# Fitting an antibody to an acidic and hydrophobic site on an ABM domain

This site on an ABM domain-containing protein from Vibrionaceae mixed methionine, phenylalanine and valine with acidic and amide side chains. An antibody Fv had to cover the greasy groups without leaving their polar neighbours short of hydrogen bonds.

Target: MENVIEIVQFKLKEGTDTAQFLADSEATLSFITKSEGFLYRSLSLNEETLQWTDVTYWKTMENAKAAFDDFMKHEQAQQMVSHIEENSVVMSHGVVKMDAMSKCT

Starting Fv: VH: QVQLVQSGAEVKKPGASVKVSCKAFGYTFTLYHMHWVRQAPGQGLEWVGWIKPKDGETNYAQKFQGRVTMTRDTSISTAYMELSRLRSDDTAVYYCARRPLLFGIVDIWGQGTMVTVSS VL: DIQMTQSPSSVSASVGDRVTIACRASESVNNNLNWYQQRPGKAPQLLIYATSNSASGVPSRFSGSGSGTDFTLTINSLQPEDFATYYCQQHRGGLLTFGGGTKLEIK

Predicted starting complex, target first:
């Protein structure tokens, strides 16, 4: 089975406290990192466009789908999502065909 | 278990009002928006409006402005929809549906409340 | 206001058939298009969200595609339990708009 990437891109609501959004996003790690098949997550900001990108890697597509359904059940997830301009959200998936990780020490 | 349980069927005469309740179980009521959707017999789904349980803010479909009022009681995790000046074409099943704040989905639906308006 | 047009309004098919259902928005909704299944006498259930993502527990024979204004739900190899009504739905500013529905009937 091939690993899957899930990409969610969005913008925050006007006037959002970015530090609060980051804190709320970090709080979701308490359950996401324990989800079956979780491999990696990064949350990044394009400071020129103000677009955020949330990337997660999963062992299988089924893992990604189950984790997303579970995500929507958590209060911490609703707190994070409350900052997001909902009409700006775009989600997609890809099957990983090649990957590499640098060894950083 | 997460679920929405609605009040029972109602039979009303034209010109009356009806108030349907929707009690939430198994989740934090104030963290999700609540939508109301109706379905006339043999017809499609029609959005009525939403309420934010946290602060009581509402937004109604234009068709229902002036006739619908949505409220909630956070102490018992219950949302309400009241429709006034009923007419025969208001006969429908009325659903409450929970809205997580992503992708515009409604993920949990109540069982529906049949409202019949007849003389 | 965004108008959502589904076609066909009904379709007759046999178990094992492949069926496609179209949904058109009057304006672009990007990928914010969802699909619901409603079995007779039951509340609707989420099937596909954000155009192409299956909800957990949805069989792989269901797939969604499209973008912008034109979207398709595809059911490969129909099963007896798939005879139901299907609705597309979009949102804008918290307002929901449903398509008119497509009733899938046994031939």

All structures and binding effects here were computed, not measured. Numbering runs sequentially along each chain rather than following an antibody scheme.

## Round 1

Histidine in place of heavy-chain Leu101, lysine in place of heavy-chain Gly104 and leucine in place of light-chain Asn31 greatly reduced predicted binding. Leu101 had rested against target Ser82, and Gly104 had bonded through its backbone to target Glu86. Lysine may have crowded that spot, but the variant could not be placed reliably.

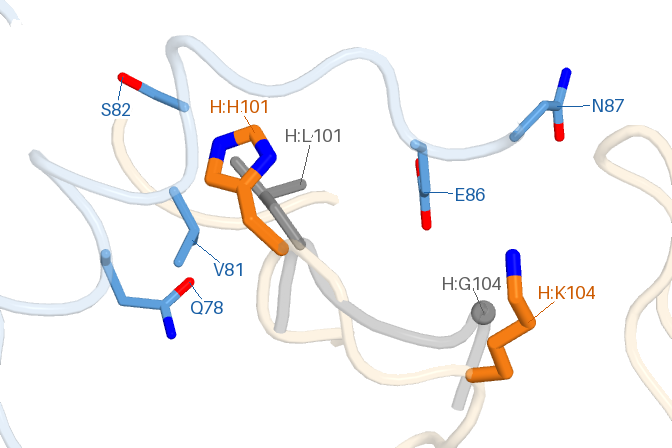
Heavy-chain Leu101 to histidine and Gly104 to lysine near target Gln78, Ser82 and Glu86, with old side chains gray, new ones orange and target residues blue. In every panel, a dashed line is a polar contact in that particular model; the text counts only contacts that most of the models share.

## Round 2

Phenylalanine in place of light-chain Asn32 was predicted to be tolerated, without benefit, and was not kept. The ring lay against target Val89, which asparagine had only grazed, but heavy-chain Leu102 lost its backbone hydrogen bond to target Glu86, perhaps cancelling the gain.

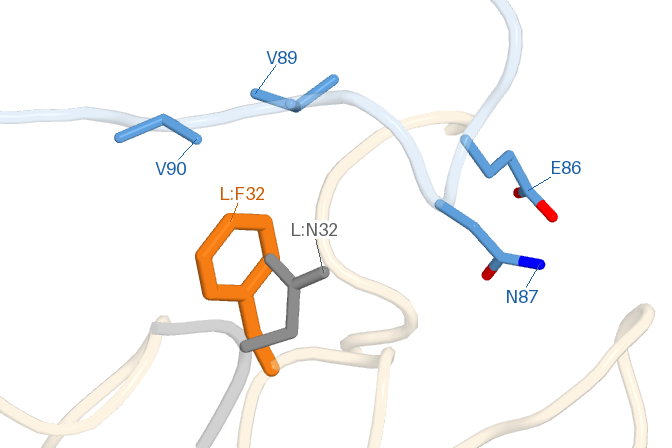
Light-chain Asn32 to phenylalanine near target Glu86, Asn87 and Val89.

## Round 3

With leucine in place of heavy-chain Arg99, alanine in place of light-chain Ser56 and aspartate in place of light-chain Arg92, the design scored below the baseline. Target Glu86 lost its salt bridge to Arg99 and its bonds to the backbone of heavy-chain residues 102–104, while Ala56 let go of target Asp69. These losses probably outweighed a new hydrogen bond from Asp92 to target Asn87.

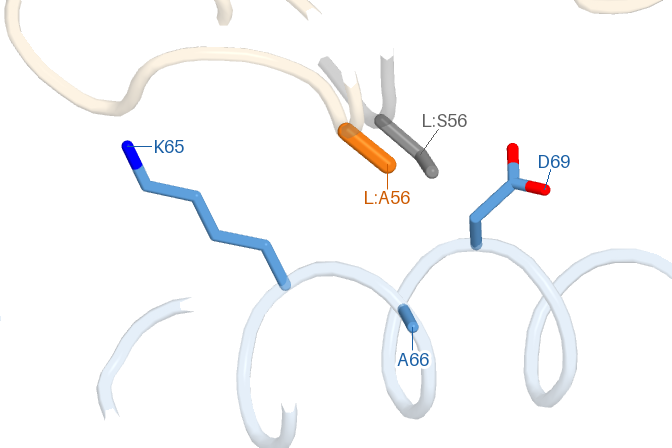
Light-chain Ser56 to alanine near target Lys65 and Asp69.

## Round 4

Glutamine in place of light-chain Tyr49 was predicted to be damaging. This framework position still touched target Phe68 but no longer Met91, and CDR-H3 lost contacts with target Phe68 and Glu86. The ring likely both covered hydrophobic surface and supported that loop.

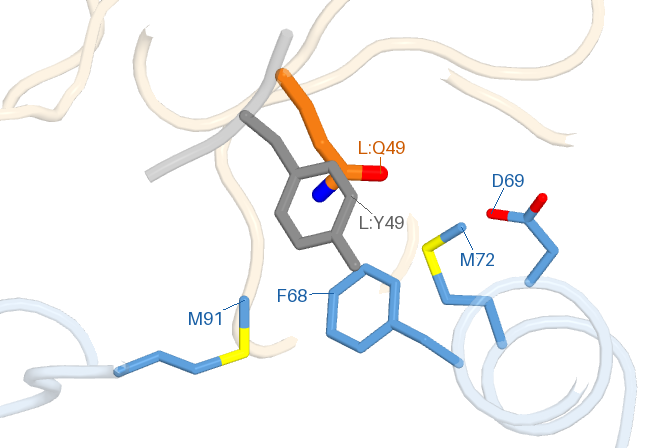
Light-chain Tyr49 to glutamine near target Phe68 and Met91.

## Round 5

Tyrosine in place of light-chain His91 improved predicted binding and entered the baseline. This CDR-L3 residue stayed against target Glu86 but gave up histidine's hydrogen bond to target Asn87, so the contacts did not explain the gain.

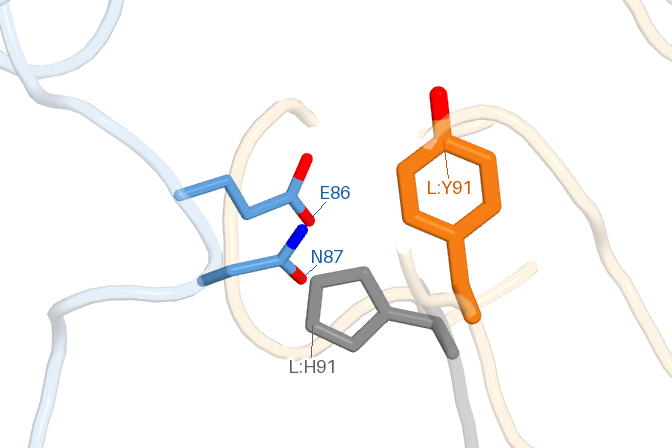
Light-chain His91 to tyrosine near target Glu86 and Asn87.

## Round 6

A design with tyrosine in place of heavy-chain Thr28, asparagine in place of light-chain Ser56 and tyrosine in place of light-chain Gly93 was expected to be a weaker binder. Thr28 had held target Glu75 through both backbone and side chain, whereas tyrosine traded the backbone bond for packing. Asn56 leaned on target Asp69, and Tyr93 hardly reached target Asn87. No single cause could be isolated.

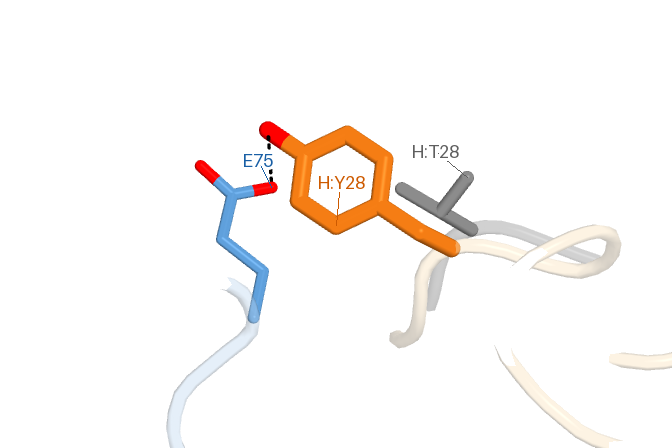
Heavy-chain Thr28 to tyrosine near target Glu75.

## Round 7

Lysine in place of heavy-chain Arg99, asparagine in place of heavy-chain Leu101 and aspartate in place of light-chain Ser52 together scored above the baseline and were carried forward. Lys99 preserved the salt bridge to target Glu86. Asn101 kept leucine's contacts while adding a hydrogen bond to target Gln78 and packing against target Val81. With Asp52 making no lasting contact, the amide's fit to this polar stretch of helix was a plausible, unproven explanation.

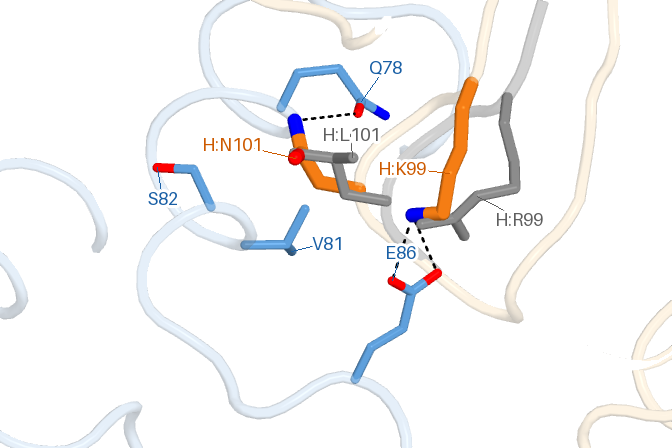
Heavy-chain Leu101 to asparagine and Arg99 to lysine near target Gln78, Val81, Ser82 and Glu86.

## Round 8

Predicted binding was sharply reduced by leucine in place of heavy-chain Asn101, serine in place of light-chain Asn53 and histidine in place of light-chain Tyr91. Leucine could not supply the side-chain bond to target Gln78, and His91 lacked a backbone bond to target Asn87 that tyrosine made in this baseline. Ser53 remained peripheral, so the two reversions seemed the likelier causes.

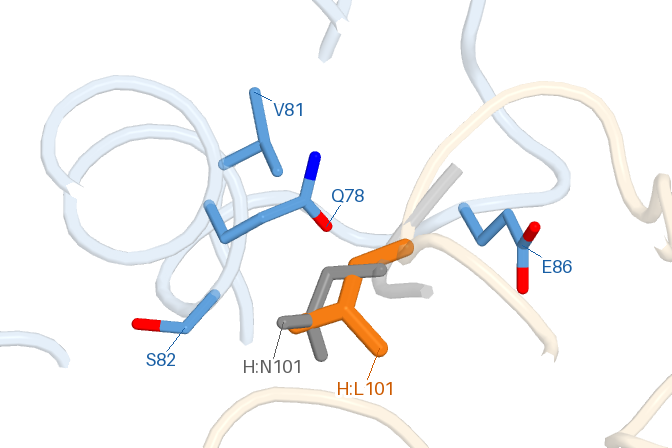
Heavy-chain Asn101 to leucine near target Gln78, Val81 and Ser82.

## Round 9

Tyrosine in place of heavy-chain Thr28, aspartate in place of heavy-chain Leu31 and lysine in place of light-chain Arg92 were predicted to be severely damaging. Both original heavy-chain residues had contacted target Glu75, which aspartate might repel, but no dependable complex emerged to check this against.

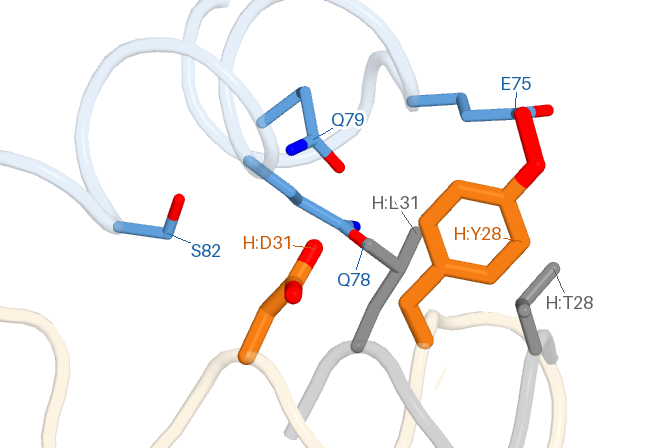
Heavy-chain Leu31 to aspartate and Thr28 to tyrosine near target Glu75, Gln78 and Gln79.

## Round 10

Methionine in place of light-chain Ser56 reduced predicted binding. The longer CDR-L2 side chain lay against target Lys73, which serine had only brushed. That added contact left the loss unexplained.

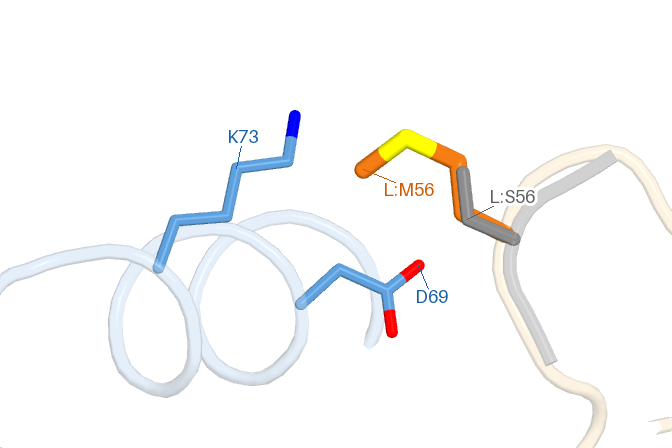
Light-chain Ser56 to methionine near target Asp69 and Lys73.

## Round 11

With threonine in place of heavy-chain Leu31, lysine in place of heavy-chain Gly104 and aspartate in place of light-chain Arg92, the design scored far below the baseline. The original residues had touched target Glu75, Gln79, Glu86 and Asn87; where the new ones sat was uncertain. Both designs containing Lys104 had now fared badly, suggesting little room beside Glu86, although that edit never came alone.

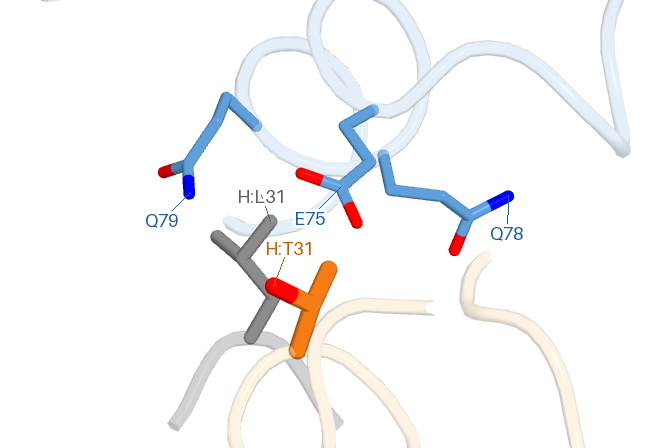
Heavy-chain Leu31 to threonine near target Glu75, Gln78 and Gln79.

## Round 12

Arginine in place of heavy-chain Lys99, histidine in place of heavy-chain Pro100 and serine in place of light-chain Asn53 were expected to make a weaker binder. The salt bridge survived, and His100 formed hydrogen bonds to target Gln78 and the backbone of target Met72, where proline had contributed little. However, heavy-chain Leu102 and Phe103 lost their backbone bonds to target Glu86, hinting at a less favorable seating of the loop.

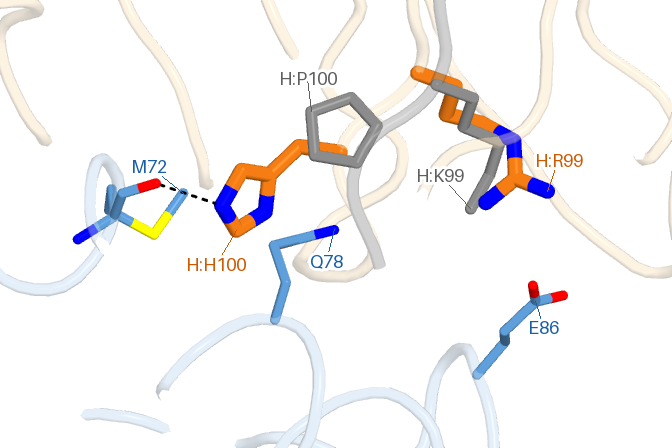
Heavy-chain Pro100 to histidine and Lys99 to arginine near target Met72, Gln78 and Glu86.

## Round 13

Serine in place of heavy-chain Leu31 greatly reduced predicted binding on its own. This CDR-H1 leucine had nestled against target Glu75 and Gln79, whereas serine scarcely reached the helix. Polar side chains have nonpolar stems, and covering them probably accounted for leucine's value.

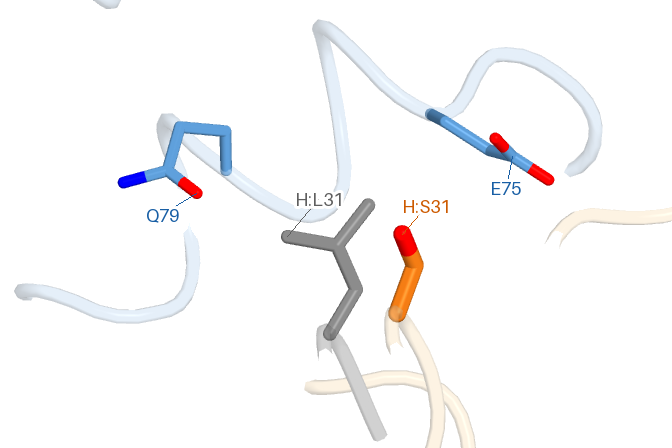
Heavy-chain Leu31 to serine near target Glu75 and Gln79.

## Round 14

Leucine in place of heavy-chain Pro100, with glutamine in place of both light-chain Asn31 and Arg92, greatly improved predicted binding and set a new baseline. Leu100 settled against target Met72 and Gln78, and heavy-chain Leu102 reached target Ile84, although hydrogen bonds to target Gln78 and Glu86 were lost. Neither new glutamine made much contact, so better hydrophobic packing was the likeliest explanation, though no variant isolated it.

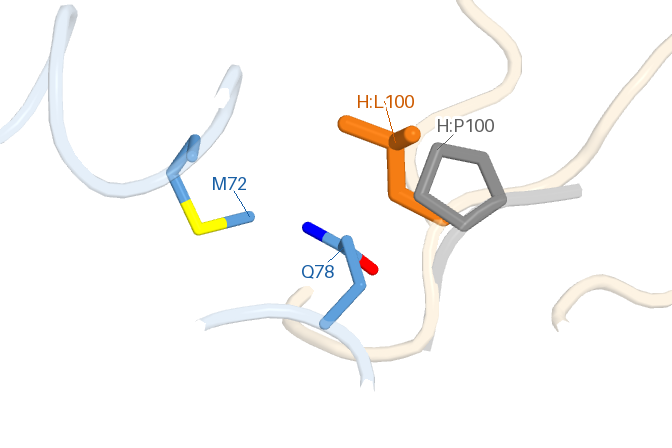
Heavy-chain Pro100 to leucine near target Met72 and Gln78.

## Round 15

Arginine in place of heavy-chain Asn101 scored below the baseline. It stretched along target Gln78, Val81 and Ser82, but lost asparagine's bond to the Gln78 backbone and brought positive charge near target Lys13. Repulsion may have contributed, as may the shift of heavy-chain Leu102 away from target Met72 and Ile84.

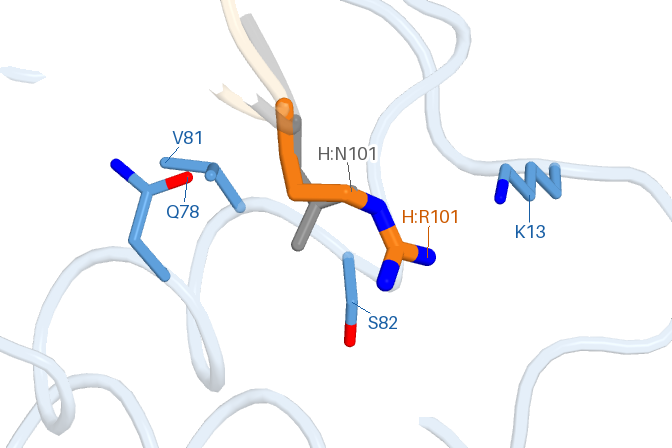
Heavy-chain Asn101 to arginine near target Lys13, Gln78, Val81 and Ser82.

## Round 16

Three heavy-chain edits, tyrosine in place of His33, arginine in place of Asn101 and valine in place of Ile105, were predicted to be highly damaging. Arg101 again approached target Lys13. Tyr33 and Val105 had little or no direct contact, yet heavy-chain Leu31 and Leu100 both came away from target Gln78, so indirect disturbance may have deepened the loss.

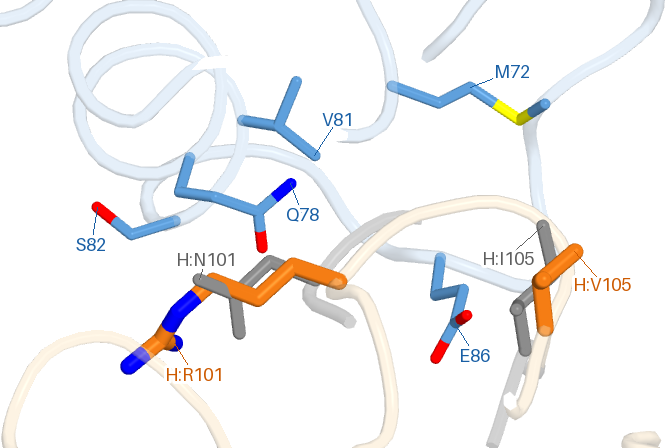
Heavy-chain Asn101 to arginine and Ile105 to valine near target Met72, Gln78, Ser82 and Glu86.

## Round 17

Phenylalanine in place of heavy-chain Tyr32 left predicted binding essentially unchanged, and the baseline stood. The ring remained against target Gln78 while its hydrogen bond and packing with target Glu75 disappeared, suggesting that the hydroxyl was dispensable.

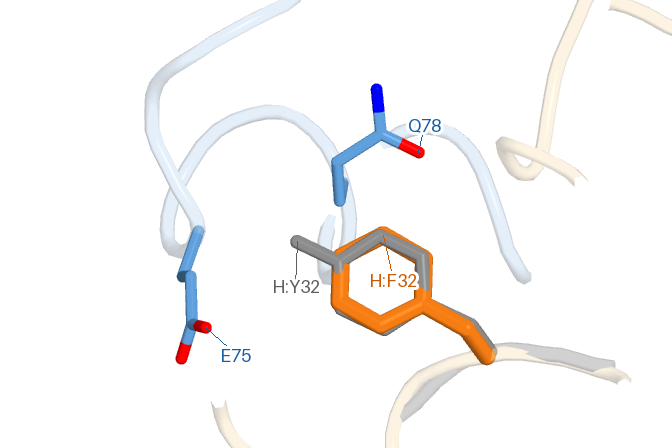
Heavy-chain Tyr32 to phenylalanine near target Glu75 and Gln78.

## What the target asked of a binder

The best design came from round 14 and was expected to be a far stronger binder than the start, with a confidently modelled interface. It carried heavy-chain Lys99, Leu100 and Asn101, and light-chain Gln31, Asp52, Tyr91 and Gln92.

Final Fv: VH: QVQLVQSGAEVKKPGASVKVSCKAFGYTFTLYHMHWVRQAPGQGLEWVGWIKPKDGETNYAQKFQGRVTMTRDTSISTAYMELSRLRSDDTAVYYCARKLNLFGIVDIWGQGTMVTVSS VL: DIQMTQSPSSVSASVGDRVTIACRASESVNQNLNWYQQRPGKAPQLLIYATDNSASGVPSRFSGSGSGTDFTLTINSLQPEDFATYYCQQYQGGLLTFGGGTKLEIK

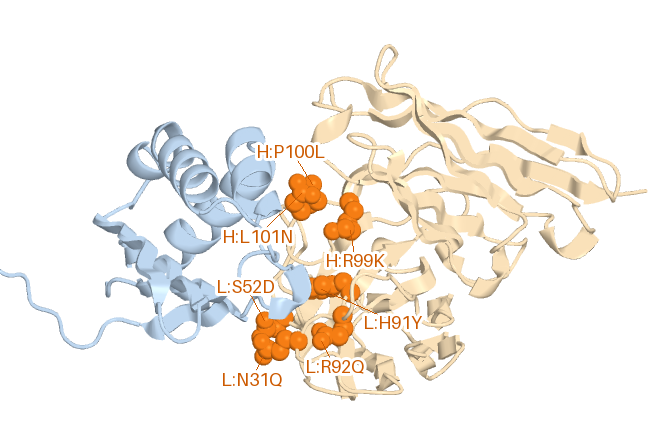
The final complex, with the target pale blue, the binder pale orange and side chains that differ from the start as orange spheres.

The predictions favored an interface centred on heavy-chain CDR-H3: a positive charge at 99 for target Glu86, an aliphatic side chain at 100 for target Met72, and a small neutral amide at 101 for target Gln78. Heavy-chain Leu102 and Phe103, never edited, covered the hydrophobic patch, while Gly104 offered its backbone to Glu86. Around that loop, the predictions favored threonine at heavy-chain 28, leucine at 31 and an aromatic ring at 32, together with tyrosines at light-chain 49 and 91 and serine at 56.

They argued against a small polar residue at heavy-chain 31, arginine at heavy-chain 101, removing the ring at light-chain 49 and a long side chain at light-chain 56. Combined edits also counted, less certainly, against lysine at heavy-chain 104 and against removing the charge at heavy-chain 99.